Substitutions in a nanobody against an Agromyces hemerythrin-like protein

The target was a hemerythrin-like domain-containing protein from Agromyces.

Target sequence: MTERLPSTGAPAAPDAPATPCRSDEVVLIHLVFRRLFGDAPGLVRDVAPGDVDRAAFLARHLLGLTEMLHTHHRAEDAFFWDRMAERAPACGLHVTAMRRQHEALSDELDVVDALVDDWKAEADVIAAEHLAVALDQVDRALAVHLDDEERDAFPVLDEVLSEVEWDEISAEVGRERPALPLFLLVGLIMDSLPESERDAWIARELPWPMRAAYRLVGRRSYERQLQRLRPAASSPKGSRPLA

Starting nanobody, numbered sequentially along the chain: QVQLQESGGGLVQAGGSLRLSCAASGRTDDIRFMGWYRQAPGKEREFVATIAVSGYAVYADSVKGRFTISRDNAKNTVYLQMNSLKPEDTAVYYCAAMERLSIFFGVGSPYLYEYWGQGTQVTVSS

Modelled complex:
Amino acid sequence: MTERLPSTGAPAAPDAPATPCRSDEVVLIHLVFRRLFGDAPGLVRDVAPGDVDRAAFLARHLLGLTEMLHTHHRAEDAFFWDRMAERAPACGLHVTAMRRQHEALSDELDVVDALVDDWKAEADVIAAEHLAVALDQVDRALAVHLDDEERDAFPVLDEVLSEVEWDEISAEVGRERPALPLFLLVGLIMDSLPESERDAWIARELPWPMRAAYRLVGRRSYERQLQRLRPAASSPKGSRPLA
Amino acid sequence: QVQLQESGGGLVQAGGSLRLSCAASGRTDDIRFMGWYRQAPGKEREFVATIAVSGYAVYADSVKGRFTISRDNAKNTVYLQMNSLKPEDTAVYYCAAMERLSIFFGVGSPYLYEYWGQGTQVTVSS
């Protein structure tokens, strides 16, 4: 026997389900993108004209970076927006905006890829400036996009996606390895976390043997890769605190 | 804590079929994904397929359309039906299970799996 409450017909404030903040993990991916794209224009401008070995190295890095962002946005387009539009239709304008921003960024990344290919053969100074300008444009557009997504979309996604659904999306997205080296990504995230949080984070993300591998060899590999990207990458000027 | 036991391996002609089983025992309540990796001699262990408790399945591209993973939650057992077998499928097949999943490092990475079986040999003759 169930007694009906007198006010059950009124709109209720959102219930607070015990939904984990799984979008916080995506924010960490965004911090990697913000850092790497933020550094990219200066890295290109700093290459001495004709230094084709340096240009080839940065070209491989930049093409991996643009591929990673493409893959990230395709995953969001495939797995987040339809569910958000269906389950939170009041947020439909945010979905439209996110898709449009992804399309615009995808076009800009294709321009970057073509300019990388043009630049890398001879490290020409005019080609380098065209590429750096395109990377400046991606960096600015990406910053706006990631800010909008984290503010307007992620809180809704935390409300409408279940833990099971987050796991299924993660399984499908994680089927293949990222385009950038694993220990570069782990190191960038570890460096962005307060020291007191690093042990807890890596314990949650990696099983014991991989944690040991990172501490024994992976951290040195990360530091070498970071130094190759920017010899002063650990300097205060070259670092941006993560929010 | 969790023990995984594979069965069903053997010798088969190219184009043939095999069905592998993996039974989990012990404290299985927190297992979210169970699946299969394989390792050929001199090669790294590679992802084959995994299945969530929900029944959601993910496959490596090299086996999609030929292999089917399924799960019996009441028995804590997963199965790998392998059809149209090729000599390239020859390997030791390992059952693996994990309790946690991160959006950073998906099910394709062997380093995320906490529990592993002893392996079962599959040999596909040409």

All interfaces were modelled, and the effects on binding were predicted from them rather than measured.

The first variant, L to D at position 112 in CDR3, was less likely to bind than the starting design, by the model. The leucine had rested against target P207, which the aspartate only grazed. A carboxylate was probably a poor partner for the nonpolar proline ring. The starting design remained the reference.

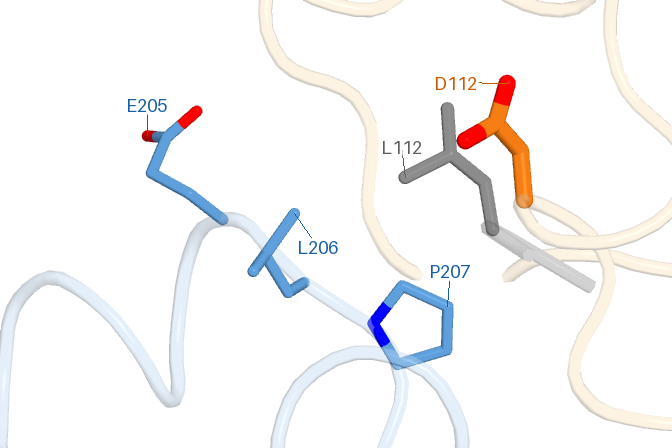
L to D at position 112 near target E205, L206 and P207, with the old side chain gray, the new one orange and target residues blue. Each close-up shows one of several predicted models, with close polar atoms joined by dashes; the text follows the consensus of the predictions, so the two can differ.

S to L at position 102, also in CDR3, was predicted to boost binding greatly. The serine had hydrogen-bonded to target E205, whereas the leucine lay against target E25. Nearby, binder V107 moved from target A171 to G174, and binder Y111 reached target L182. The benefit may therefore have come from a better seating of the whole loop as well as the larger nonpolar side chain. This variant became the reference.

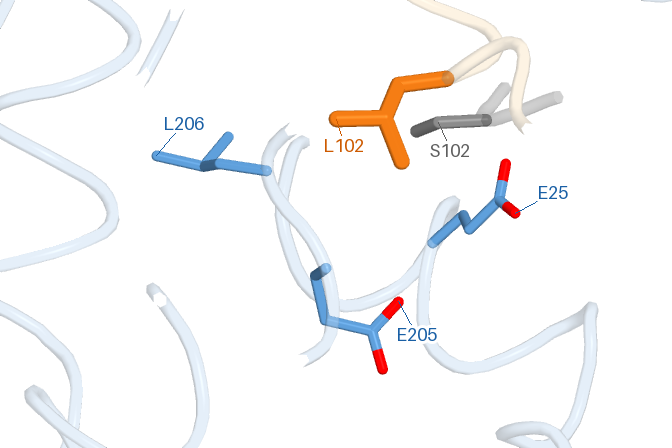
S to L at position 102, with target E25, E205 and L206.

On that background, S to D at position 109 in CDR3 was superior by the score and was carried forward. The serine had made no lasting contact with the target, and the aspartate only brushed target L182, so the contacts did not explain the gain.

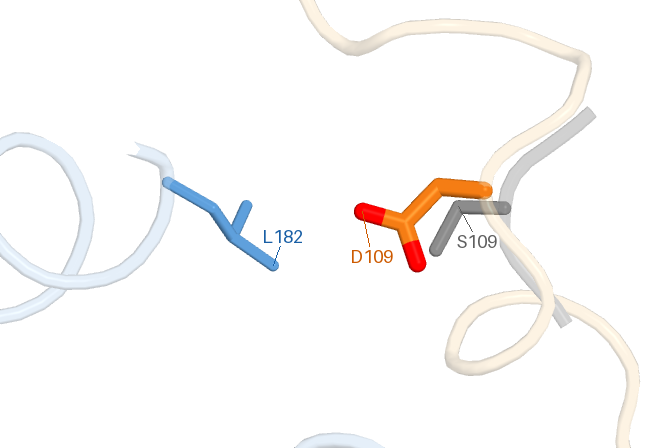
S to D at position 109, beside target L182.

E to D at position 114 in CDR3 left predicted binding about the same and was not kept. The shorter residue lost target P207 and one hydrogen bond to target W208, but still leaned on that tryptophan and bonded to it through its own backbone, which apparently sufficed.

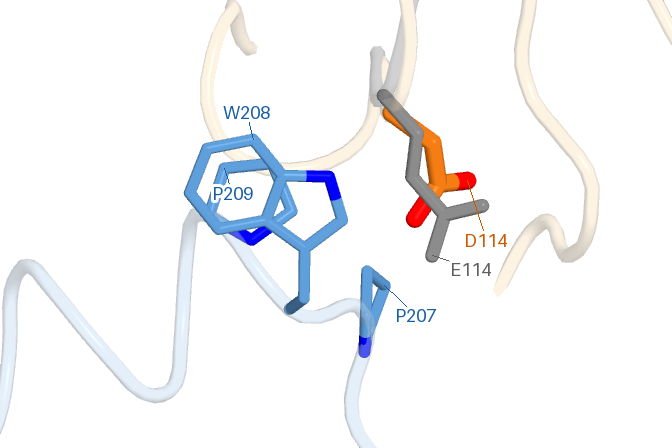
E to D at position 114, with target P207, W208 and P209.

With Y to F at position 111 in CDR3, the nanobody was about as likely to bind, by the model, and the reference stood. Phenylalanine gave up target L182 but preserved the packing against target P209, M210 and A213, along with the main-chain hydrogen bond to M210. The hydroxyl seemed dispensable on this nonpolar patch.

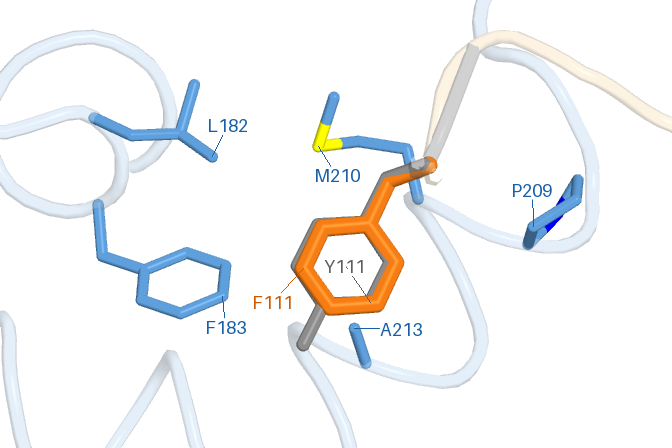
Y to F at position 111, among target L182, F183, P209, M210 and A213.

In CDR2, Y to L at position 56 was comparable by the score and was not adopted. The tyrosine had lain across target E168, A171 and E172 and hydrogen-bonded to E172. Leucine still covered both glutamates, suggesting that contact along this helix mattered more than the hydrogen bond.

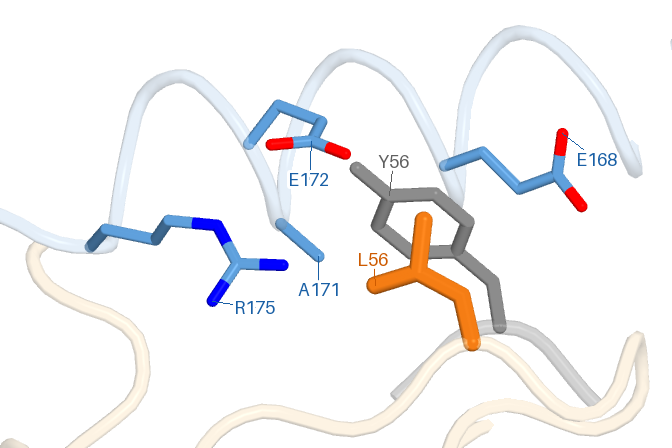
Y to L at position 56, with target E168, A171, E172 and R175.

F to G at position 105 in CDR3 was predicted to diminish binding. The ring had sat against target L182, V186 and M210, while glycine managed only a glancing contact with target G174. The substitution probably left that hydrophobic surface uncovered and may also have loosened the loop. The reference kept its phenylalanine.

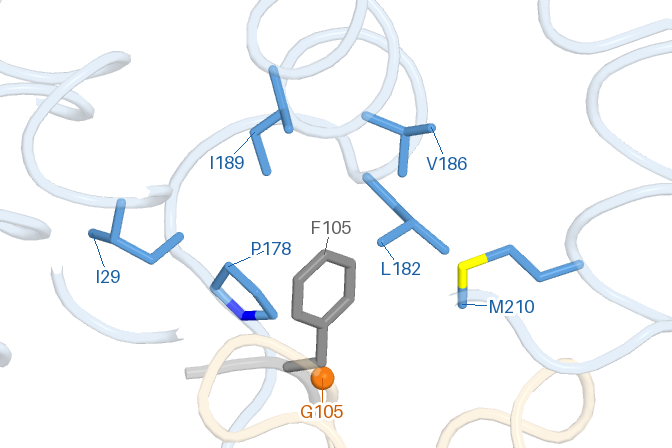
F to G at position 105, with target I29, P178, L182, V186, I189 and M210.

By the model, Y to S at position 111 made the nanobody far less likely to bind, and the tyrosine stayed. Serine scarcely reached target P209 and M210, lost target L182 and A213, and no longer formed the main-chain hydrogen bond to M210. Since phenylalanine had been tolerated, the ring seemed to be the essential part, both covering the patch and holding the backbone in place.

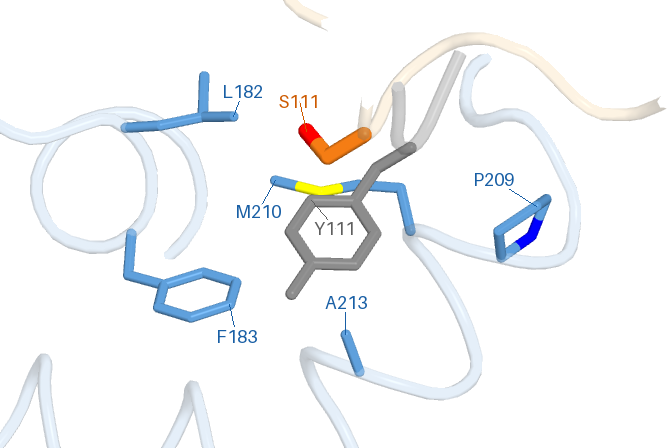
Y to S at position 111, among target L182, F183, P209, M210 and A213.

Y to G at position 56 was inferior to the reference by the score and was dropped. Glycine kept none of the tyrosine's contacts with target E168, A171 and E172. Taken with the leucine variant, this implied that the position needed enough bulk to reach the helix, though not necessarily a ring.

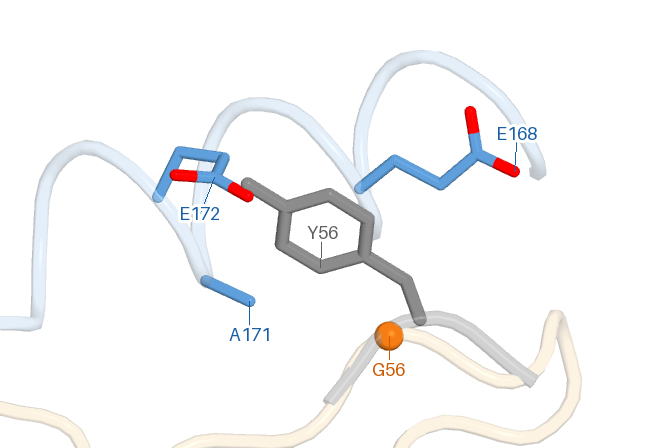
Y to G at position 56, with target E168, A171 and E172.

G to Y at position 106 in CDR3 was predicted to boost binding, and this variant became the reference. The glycine had only skimmed target G174, E176 and P178. Tyrosine lay along the target loop at R175, E176 and R177, where its flat face plausibly suited the aliphatic stems of those charged side chains. Binder R100 also gained packing against target E205.

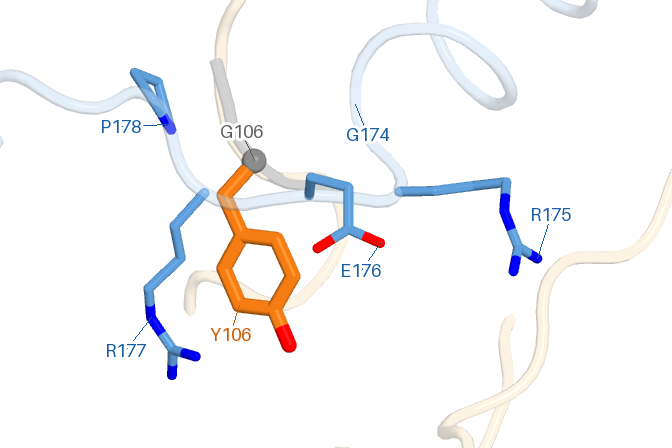
G to Y at position 106, beside target G174, R175, E176, R177 and P178.

Y to L at position 106 gave a variant less likely to bind than the new reference, by the model. Leucine held on to target E176 and R177 but not R175, and the neighbouring binder F105 lost target I189. The smaller, branched side chain apparently could not span the loop as the ring had, and tyrosine was retained.

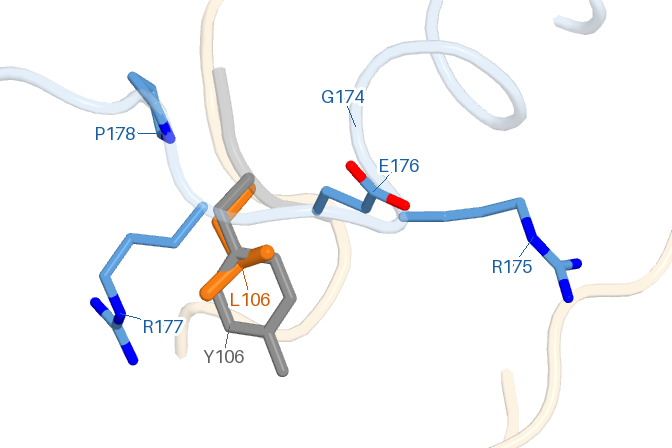
Y to L at position 106, beside target G174, R175, E176, R177 and P178.

D to I at position 109 had little effect on predicted binding, so the aspartate remained. It had been at the very edge of target L182 and M210, whereas isoleucine settled against L182. The negative charge thus seemed unnecessary, although better packing could have offset its loss.

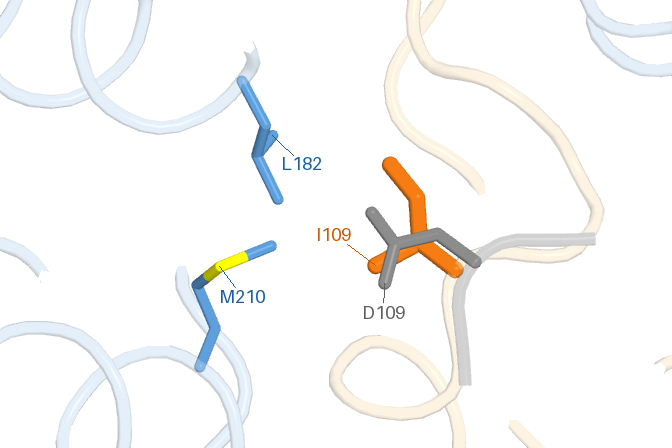
D to I at position 109, with target L182 and M210.

By the score, Y to I at position 113 in CDR3 was level with the reference, which was unchanged. Both side chains made only marginal contact with target P209. Elsewhere, binder R100 lost its salt bridges to target E25 and E205, but escaped the positive charge of target R22 and hydrogen-bonded to the backbone of target R204. These changes may have cancelled out.

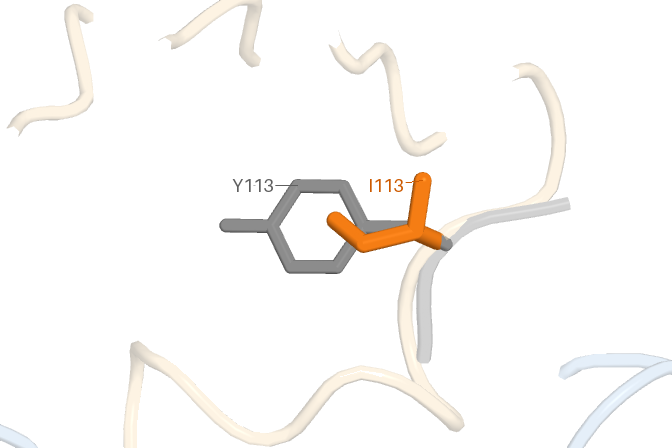
Y to I at position 113, with no target residue close enough to be drawn.

L to A at position 101 in CDR3 was predicted to be roughly neutral and was not carried forward. Alanine kept target S170 and released target A171, which binder V107 picked up. The leucine's extra bulk appeared to contribute little.

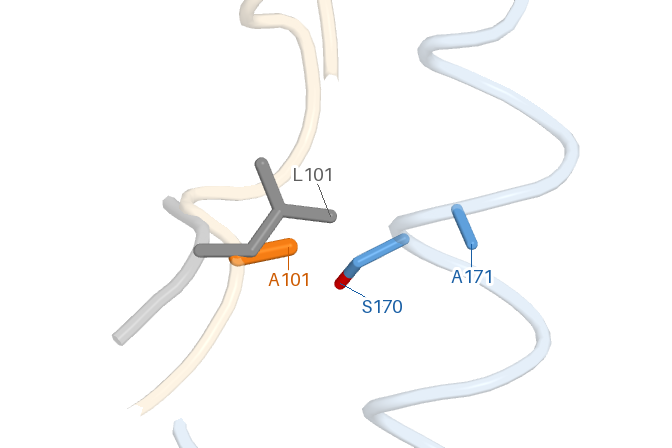
L to A at position 101, with target S170 and A171.

The variant with E to Q at position 114 was about as likely to bind as the reference, by the model, and did not replace it. Glutamine stayed against target W208 and P209 but lost target P207 and the backbone hydrogen bond to W208. Neither that bond nor the charge seemed to be required.

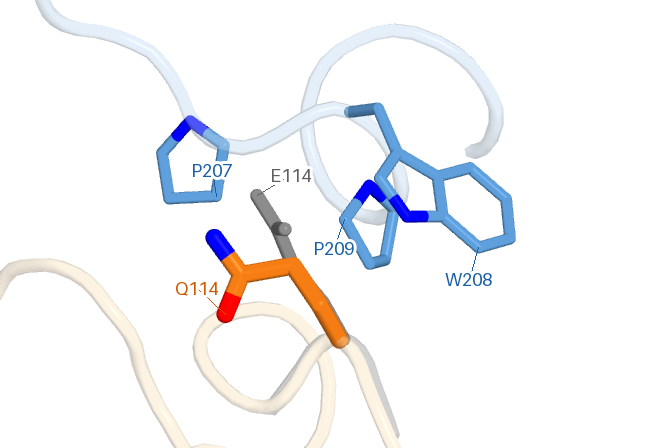
E to Q at position 114, with target P207, W208 and P209.

E to D at position 114, now made with binder Y106 present, was again comparable by the score, and the glutamate stayed. Aspartate withdrew from target P207 and P209 but held target W208 and added a hydrogen bond to its backbone. Packing against that tryptophan was common to the glutamate and both of its replacements.

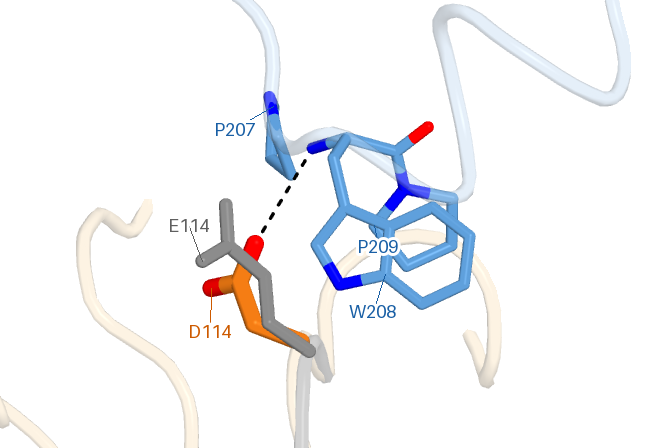
E to D at position 114, beside target P207, W208 and P209.

The best design overall combined three CDR3 substitutions: S to L at position 102, G to Y at position 106 and S to D at position 109. It was far more likely to bind than the starting design, by the model, and its interface was predicted with confidence.

Final sequence: QVQLQESGGGLVQAGGSLRLSCAASGRTDDIRFMGWYRQAPGKEREFVATIAVSGYAVYADSVKGRFTISRDNAKNTVYLQMNSLKPEDTAVYYCAAMERLLIFFYVGDPYLYEYWGQGTQVTVSS

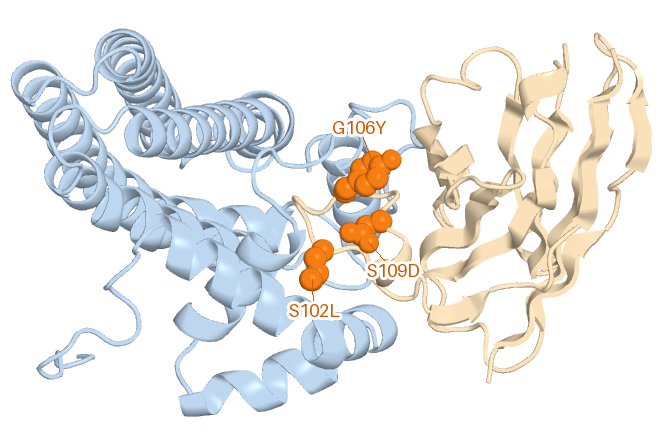
The final complex, with the target pale blue, the nanobody pale orange and the side chains that differ from the start as orange spheres.

Against this target, the predictions favored large nonpolar and aromatic side chains in CDR3. On the binder, that meant leucine at 102 beside target E25, phenylalanine at 105 on the hydrophobic surface around target L182 and V186, tyrosine at 106 along target R175 to R177, and tyrosine or phenylalanine at 111 over target P209, M210 and A213. In CDR2, position 56 needed bulk against target E168 and E172, which either tyrosine or leucine supplied. Binder I103 and F104 also packed extensively, and binder R32 and R100 formed salt bridges with acidic target residues, but none of these was substituted, so their importance was untested.

Binder positions 101, 113 and 114 tolerated the substitutions tried, while at 109 aspartate was preferred to serine and matched by isoleucine. The predictions argued against glycine at 56 or 105, leucine in place of tyrosine at 106, aspartate at 112 beside target P207, and especially serine in place of the ring at 111.